The starting design is an antibody Fv modelled against an SH3b domain-containing protein from the Bacillus cereus group.

Target: MLKRKMSVFVLSFLTLAATFFPSGHAAFADGPGYYTVMSNGEYVNMRSGPSTRYGIMLAYKPGSFLYVDCYKHGAYITGYYGTSNIWNHVYDPNLNTYGYISDTYMYTGSSSPVVPMCHSDR

Starting design: VH: DVQLQESGPGLVKPSQSLSLTCSVTGYSIDDQFLWNWIRQFPGNKLEWMGYILYLEDQNYNPSLKNRVSITRDTSKNQFFLKLNSVTAEDTARYYCTRYNVASTYWGQGTLVTVSA VL: DIVMTQSQKFMSTSVGDRVSITCKASQNIGKFLAWYQQKPGQSPKLLIYSSIKKATGVPDRFTGSGSGTDFTLTINNMKSEDLADYFCQQWHYDPKTFGAGTKLELK

Folding the sequences together gives this model.
Amino acid sequence: MLKRKMSVFVLSFLTLAATFFPSGHAAFADGPGYYTVMSNGEYVNMRSGPSTRYGIMLAYKPGSFLYVDCYKHGAYITGYYGTSNIWNHVYDPNLNTYGYISDTYMYTGSSSPVVPMCHSDR
Amino acid sequence: DVQLQESGPGLVKPSQSLSLTCSVTGYSIDDQFLWNWIRQFPGNKLEWMGYILYLEDQNYNPSLKNRVSITRDTSKNQFFLKLNSVTAEDTARYYCTRYNVASTYWGQGTLVTVSA
Amino acid sequence: DIVMTQSQKFMSTSVGDRVSITCKASQNIGKFLAWYQQKPGQSPKLLIYSSIKKATGVPDRFTGSGSGTDFTLTINNMKSEDLADYFCQQWHYDPKTFGAGTKLELK
């Protein structure tokens, strides 16, 4: 299933520019970086693993910006953007640690992963 | 500073319900963290009882799920523990906590004795 | 339920010693382990989260290590104020579970 993220308001809130990730290339919002949590008003859970069987760490309101470095496959979740088994590995600087959020609750501009797959040590 | 304080009866008779209040200052309970009850038995063993989240989403220790409920009142910035059908085995010091992976705030704890 | 085993109930130590307290999980819990310190008459205090990360205000002499099932809390240059009970806790799966604790005592 192809996920579409066509929110003009996201573009208005973010200064969309050609930005470089650490690789030194000019790019629009693909690869590791900050992405927006999206829902129908409910808070979105960050978990210690890529499934609802893992403990909840925190919950994030829609509009929250979180740093995403990689993804994993996990449980299928039906969320704001449809159904997917993609889970983004996200960093919260207040926790100084990572957790997982279903891609179905994250605006990335694509239903396919926009970040590399996580190494097995994550 | 965030502070949590437990209150409620220190003595409860067997088969009755234990009811405790956690009063929170310095932070809204209507936010992203897990608001927990944890108890410590004589002999120092700790048991997580459950938590409540911002939308009254609860998760309980399965060993207690038939007897425990956790609720909140955001207007008073308080959350509550109710434990039904208590026995002497429920005698413990009860703590309320705010869980934030990197920082966990604990109340001082309140001793509840279950005795005839 | 995940059983957390702290095999030593008591440990005798001296000021200045290096002390290692161990904790074993019955299943792989990744790095999702916390260490708590509890002094007599006080609430538990978070020392280490995510196996290795120090909570705010925790002295540098406390370090955590391990991943998977085997975890260690190390106190370098033991001080008298470090005499306490130490508990590990896993938070990878519900119900969250604690070890039975290790009490540090003076020789």

Numbering is sequential along each chain. The heavy loops sit mainly on target I56 through A59, reaching Y43 and L95, while light CDR-L3 lies along target S48, Y54, G55 and M57. All structures and outcomes here are computed predictions, untested by experiment. Each step mutates the incumbent, the best design so far.

## Step 1: heavy V101S + light H92N

Heavy V101 rests on target M57 and L95; light H92 hydrogen-bonds to target S48 and G55 and touches Y54. Relative to the incumbent, the pair seems to strongly disfavor complex formation. No reliable pose emerges, so neither mutation can be singled out.

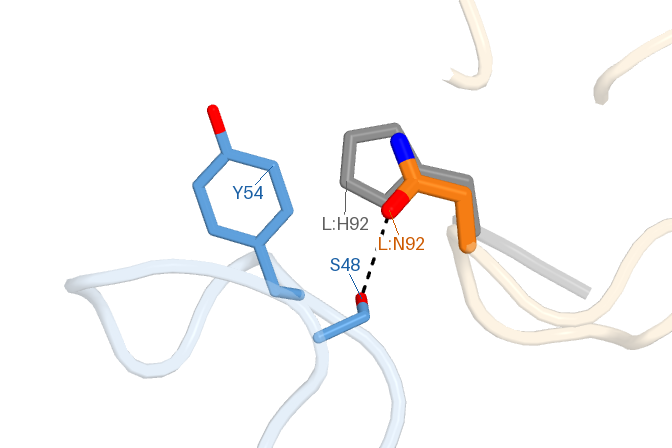
Light H92N near target S48 and Y54, with the old side chain gray, the new orange and the target blue. Throughout, dashed lines are the polar contacts of just the one model drawn; a bond that most other predictions lack is treated as absent in the text.

## Step 2: heavy F33I + V101D

Heavy F33 leans on target L58, and heavy V101 on M57 and L95. Predicted affinity worsens, and the pose is uncertain. Placing a charge among nonpolar side chains may be costly.

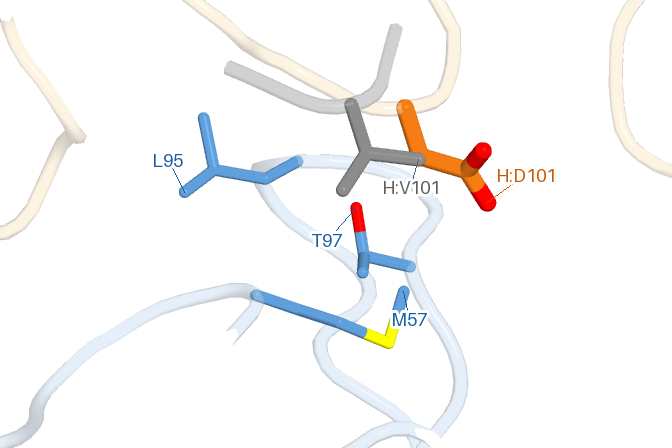
Heavy V101D with target M57, L95 and T97.

## Step 3: heavy Y54A + N100L

Heavy Y54 contacts target Y43, while heavy N100 only grazes target L95. The variant gains predicted affinity and becomes the incumbent. Alanine still reaches Y43, and leucine nestles against L58 and L95, plausibly suiting them better than an amide does. Light D94 and K96 gain hydrogen bonds to the target I56 backbone, though a few contacts elsewhere lapse.

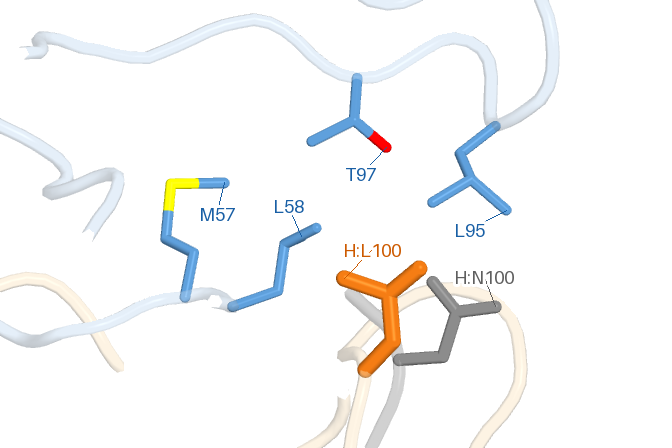
Heavy N100L with target M57, L58, L95 and T97.

## Step 4: heavy Q32Y + light H92N

Heavy Q32 touches target L58 and hydrogen-bonds twice to the A59 backbone; light H92 holds target S48, Y54 and G55. The predicted effect on binding is strongly negative. The model cannot place the binder with confidence, leaving the cause open.

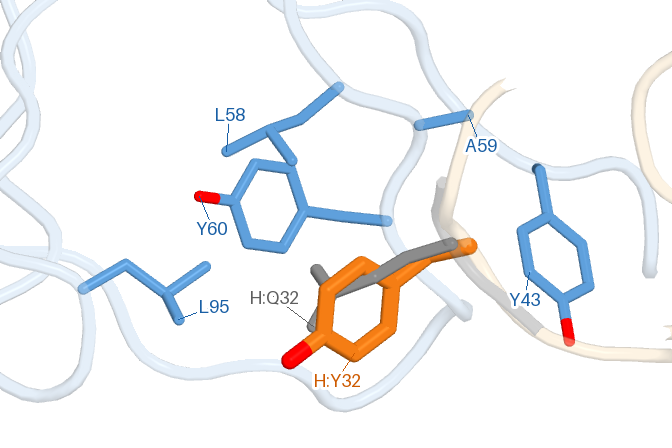
Heavy Q32Y with target Y43, L58, A59, Y60 and L95.

## Step 5: heavy L55G + light F32H

Heavy L55 lies against target E42 and Y43, and light F32 against target S48. The pair likely makes a much tighter binder and is carried forward. Glycine scarcely meets Y43, while histidine keeps the S48 contact. Light W91 now reaches S48 as light H92 loses its side-chain hold there, light Y93 hydrogen-bonds to target R53, and heavy V101 regains target M57. Less bulk may let the loops settle, but the credit cannot be divided.

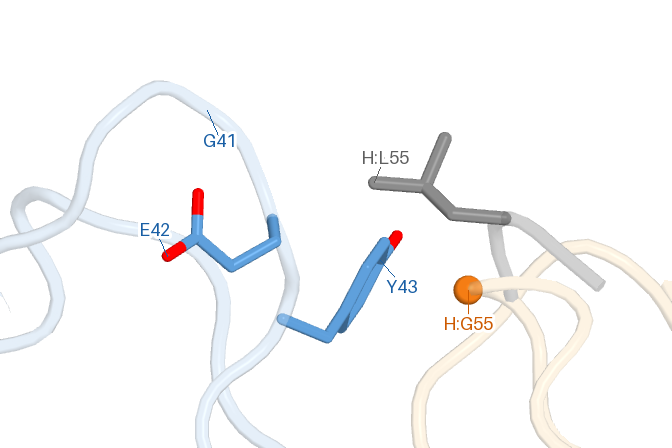
Heavy L55G with target G41, E42 and Y43.

## Step 6: heavy Q32Y + light H92N

In this incumbent, heavy Q32 still grips target L58 and A59, and light H92 touches target Y54 while its backbone bonds to S48 and G55. The substitutions sharply reduce predicted affinity. Asparagine preserves those contacts, but tyrosine shifts to target Y60 and L95, giving up L58 and the side-chain bond to A59. Light W91 also leaves S48. These losses may together explain the drop.

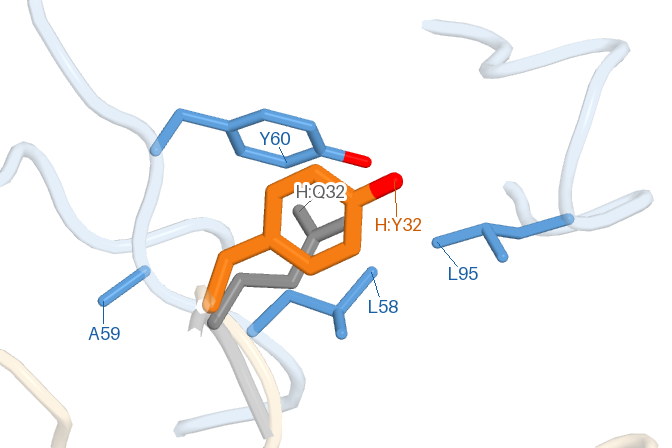
Heavy Q32Y with target L58, A59, Y60 and L95.

## Step 7: heavy D57E + light K96R

Heavy D57 brushes target N45; light K96 hydrogen-bonds to the target I56 backbone. The pair seems to leave complex formation about unchanged, and the incumbent stays. The longer glutamate bonds to N45 and arginine keeps the I56 bond, but light D94 loses its packing on target G55, perhaps offsetting the new contact.

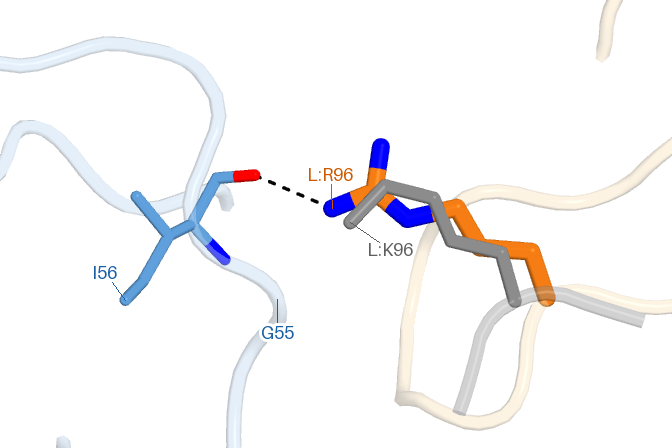
Light K96R with target G55 and I56.

## Step 8: heavy Y51M + light H92L

Heavy Y51 covers target I56; light H92 adjoins target S48, Y54 and G55. Predicted affinity falls steeply. Both replacements keep these contacts, yet light H32 parts from S48 and light Y93 loses its bond to target R53. The damage may therefore be indirect.

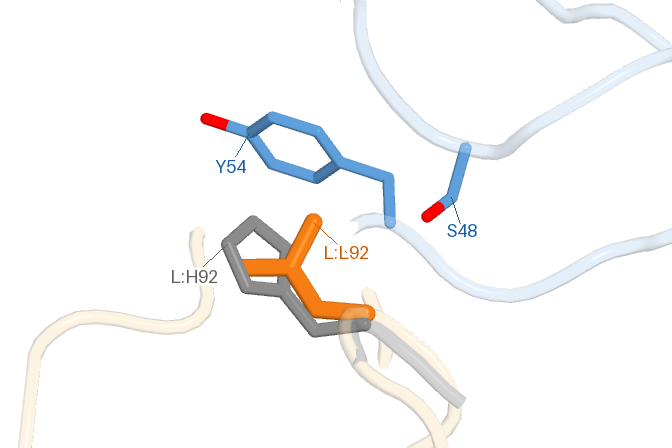
Light H92L with target S48 and Y54.

## Step 9: heavy Q32Y + D57E

Heavy Q32 engages target L58 and A59, while heavy D57 skims target N45. The variant loses predicted affinity. Glutamate again bonds to N45, and tyrosine again trades L58 and one A59 bond for Y60 and L95. Since D57E was tolerated in step 7, Q32Y is the likelier cause.

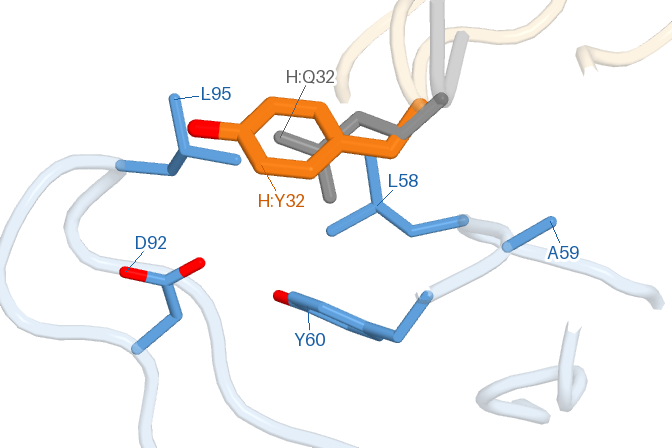
Heavy Q32Y with target L58, A59, Y60, D92 and L95.

## Step 10: heavy L53T + N59Y

Heavy L53 lightly touches target N45, I56 and A59; heavy N59 has no lasting target contact. The predicted effect is roughly neutral, so neither is kept. Both positions remain peripheral. Heavy Q32 loses its side-chain bond to A59 while small contacts form elsewhere, suggesting that this bond is not indispensable.

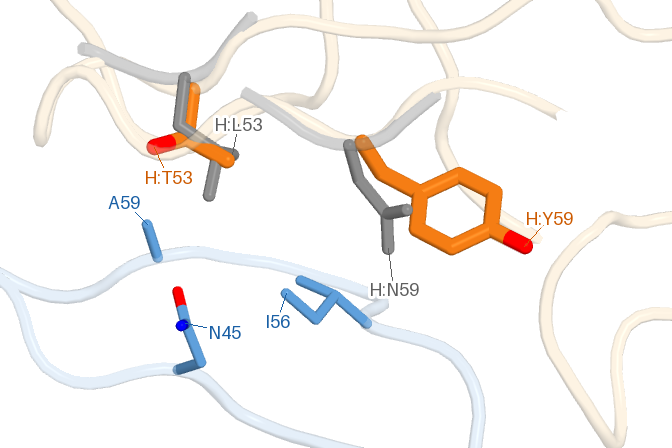
Heavy L53T + N59Y with target N45, I56 and A59.

## Step 11: heavy Q32M + light H92F

Heavy Q32 meets target L58 and A59, and light H92 meets target S48, Y54 and G55. The pair likely makes a looser binder. Methionine shifts toward target Y60 and L95, as tyrosine did. Phenylalanine adds packing on S48, but the same light H32 and Y93 contacts vanish as in step 8, hinting that histidine at light 92 supports its neighbors.

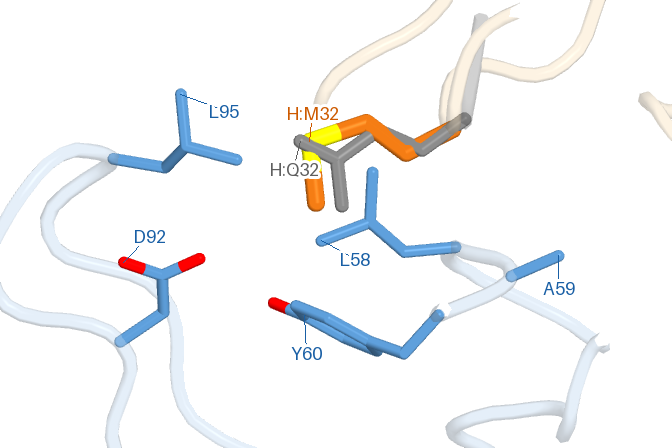
Heavy Q32M with target L58, A59, Y60, D92 and L95.

## Step 12: heavy Q32K + light W91Y

Heavy Q32 sits on target L58 and A59; light W91 spans target S48 and M57. The substitutions greatly reduce predicted affinity. Lysine keeps L58 and forms a salt bridge with target D92, but drops one A59 bond. The smaller tyrosine ring no longer reaches M57, a loss the salt bridge may be unable to repay.

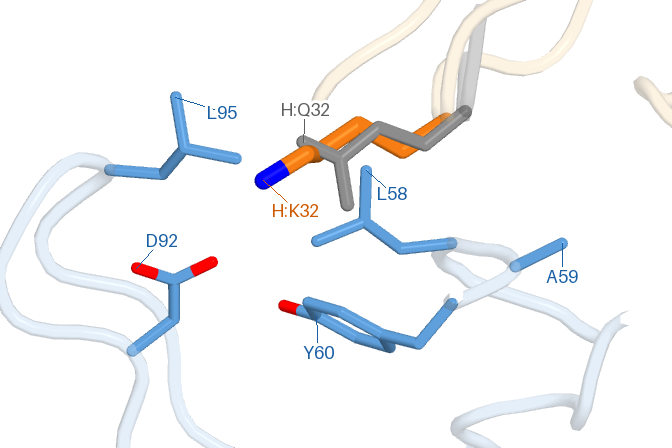
Heavy Q32K with target L58, A59, Y60, D92 and L95.

## Step 13: heavy L34I + light Y93R

Heavy L34 presses on target I56 and M57; light Y93 lies on target R53 and Y54 and hydrogen-bonds to R53. The pair seems to strongly disfavor complex formation. Isoleucine, branched nearer the backbone, makes only glancing contact, and arginine puts a positive charge beside R53. Poorer packing and repulsion probably both contribute.

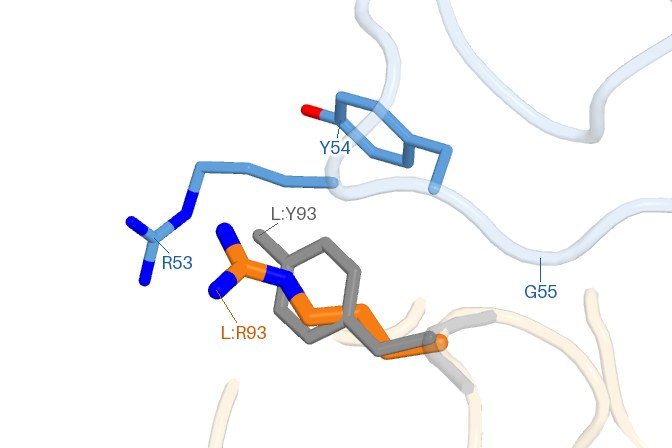
Light Y93R with target R53, Y54 and G55.

## Step 14: heavy L53A + L100W

Heavy L53 grazes target N45, I56 and A59; heavy L100 fits against target L58, L95 and T97. Predicted affinity declines. Alanine loses touch with the target, while tryptophan retains both leucines and hydrogen-bonds to T97. Heavy Q32 loses one A59 bond, but the contacts offer no clear explanation.

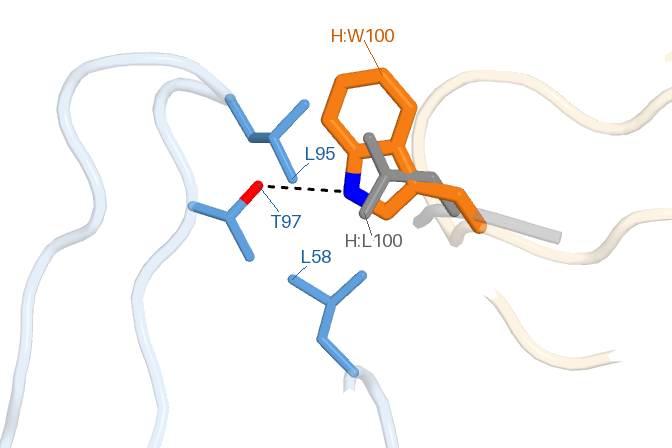
Heavy L100W with target L58, L95 and T97.

## Step 15: heavy L53F + L100I

Again, heavy L53 skims target N45, I56 and A59, and heavy L100 contacts target L58, L95 and T97. The variant loses much predicted affinity. Phenylalanine packs against its three neighbors, but isoleucine retains only L95. Leucine's shape may matter, although crowding by the new ring cannot be excluded.

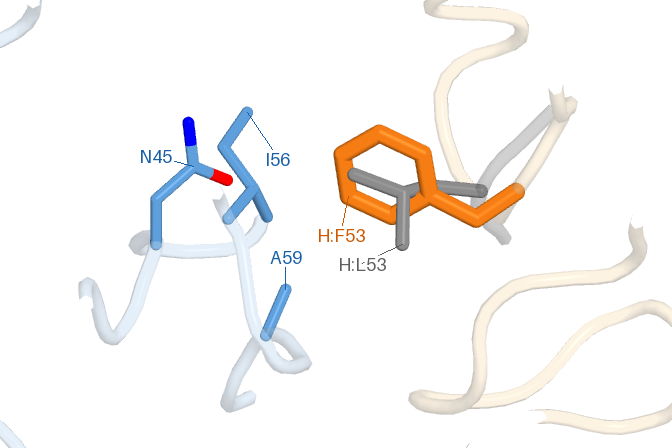
Heavy L53F with target N45, I56 and A59.

## What the target wants

The best design comes from step 5 and carries heavy Y54A + L55G + N100L and light F32H. It is predicted to bind far better than the start, with a confidently modelled interface.

Final design: VH: DVQLQESGPGLVKPSQSLSLTCSVTGYSIDDQFLWNWIRQFPGNKLEWMGYILAGEDQNYNPSLKNRVSITRDTSKNQFFLKLNSVTAEDTARYYCTRYLVASTYWGQGTLVTVSA VL: DIVMTQSQKFMSTSVGDRVSITCKASQNIGKHLAWYQQKPGQSPKLLIYSSIKKATGVPDRFTGSGSGTDFTLTINNMKSEDLADYFCQQWHYDPKTFGAGTKLELK

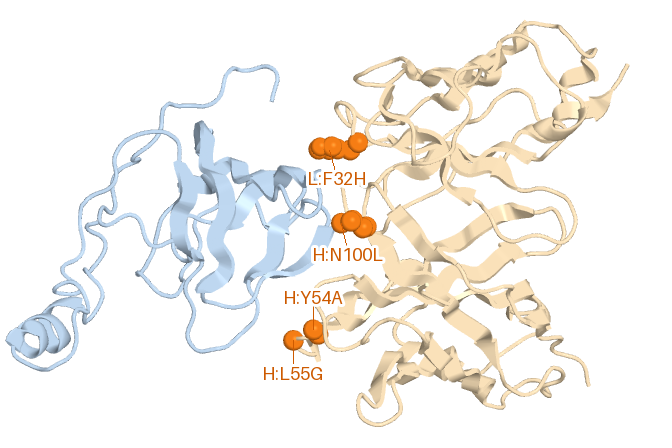
The final complex, target pale blue and binder pale orange, with side chains that differ from the start as orange spheres.

Because mutations came in pairs, single-position preferences are inferences. The predictions favor well-fitted nonpolar side chains over target I56, M57, L58 and L95: leucine at heavy 34 and 100, valine at heavy 101, tyrosine at heavy 51 and tryptophan at light 91. They favor small residues at heavy 54 and 55, beside target Y43.

Around that core, they favor heavy Q32 bonding to target A59, histidines at light 32 and 92 near target S48, light Y93 against target R53, and light D94 and K96 bonding to the target I56 backbone. Heavy 57 and 59 look tolerant, as does lysine-to-arginine at light 96.

The predictions argue against polar residues at heavy 101, positive charge beside target R53, isoleucine in place of the core leucines, and replacing heavy Q32 or light H92, even when the replacement adds a contact.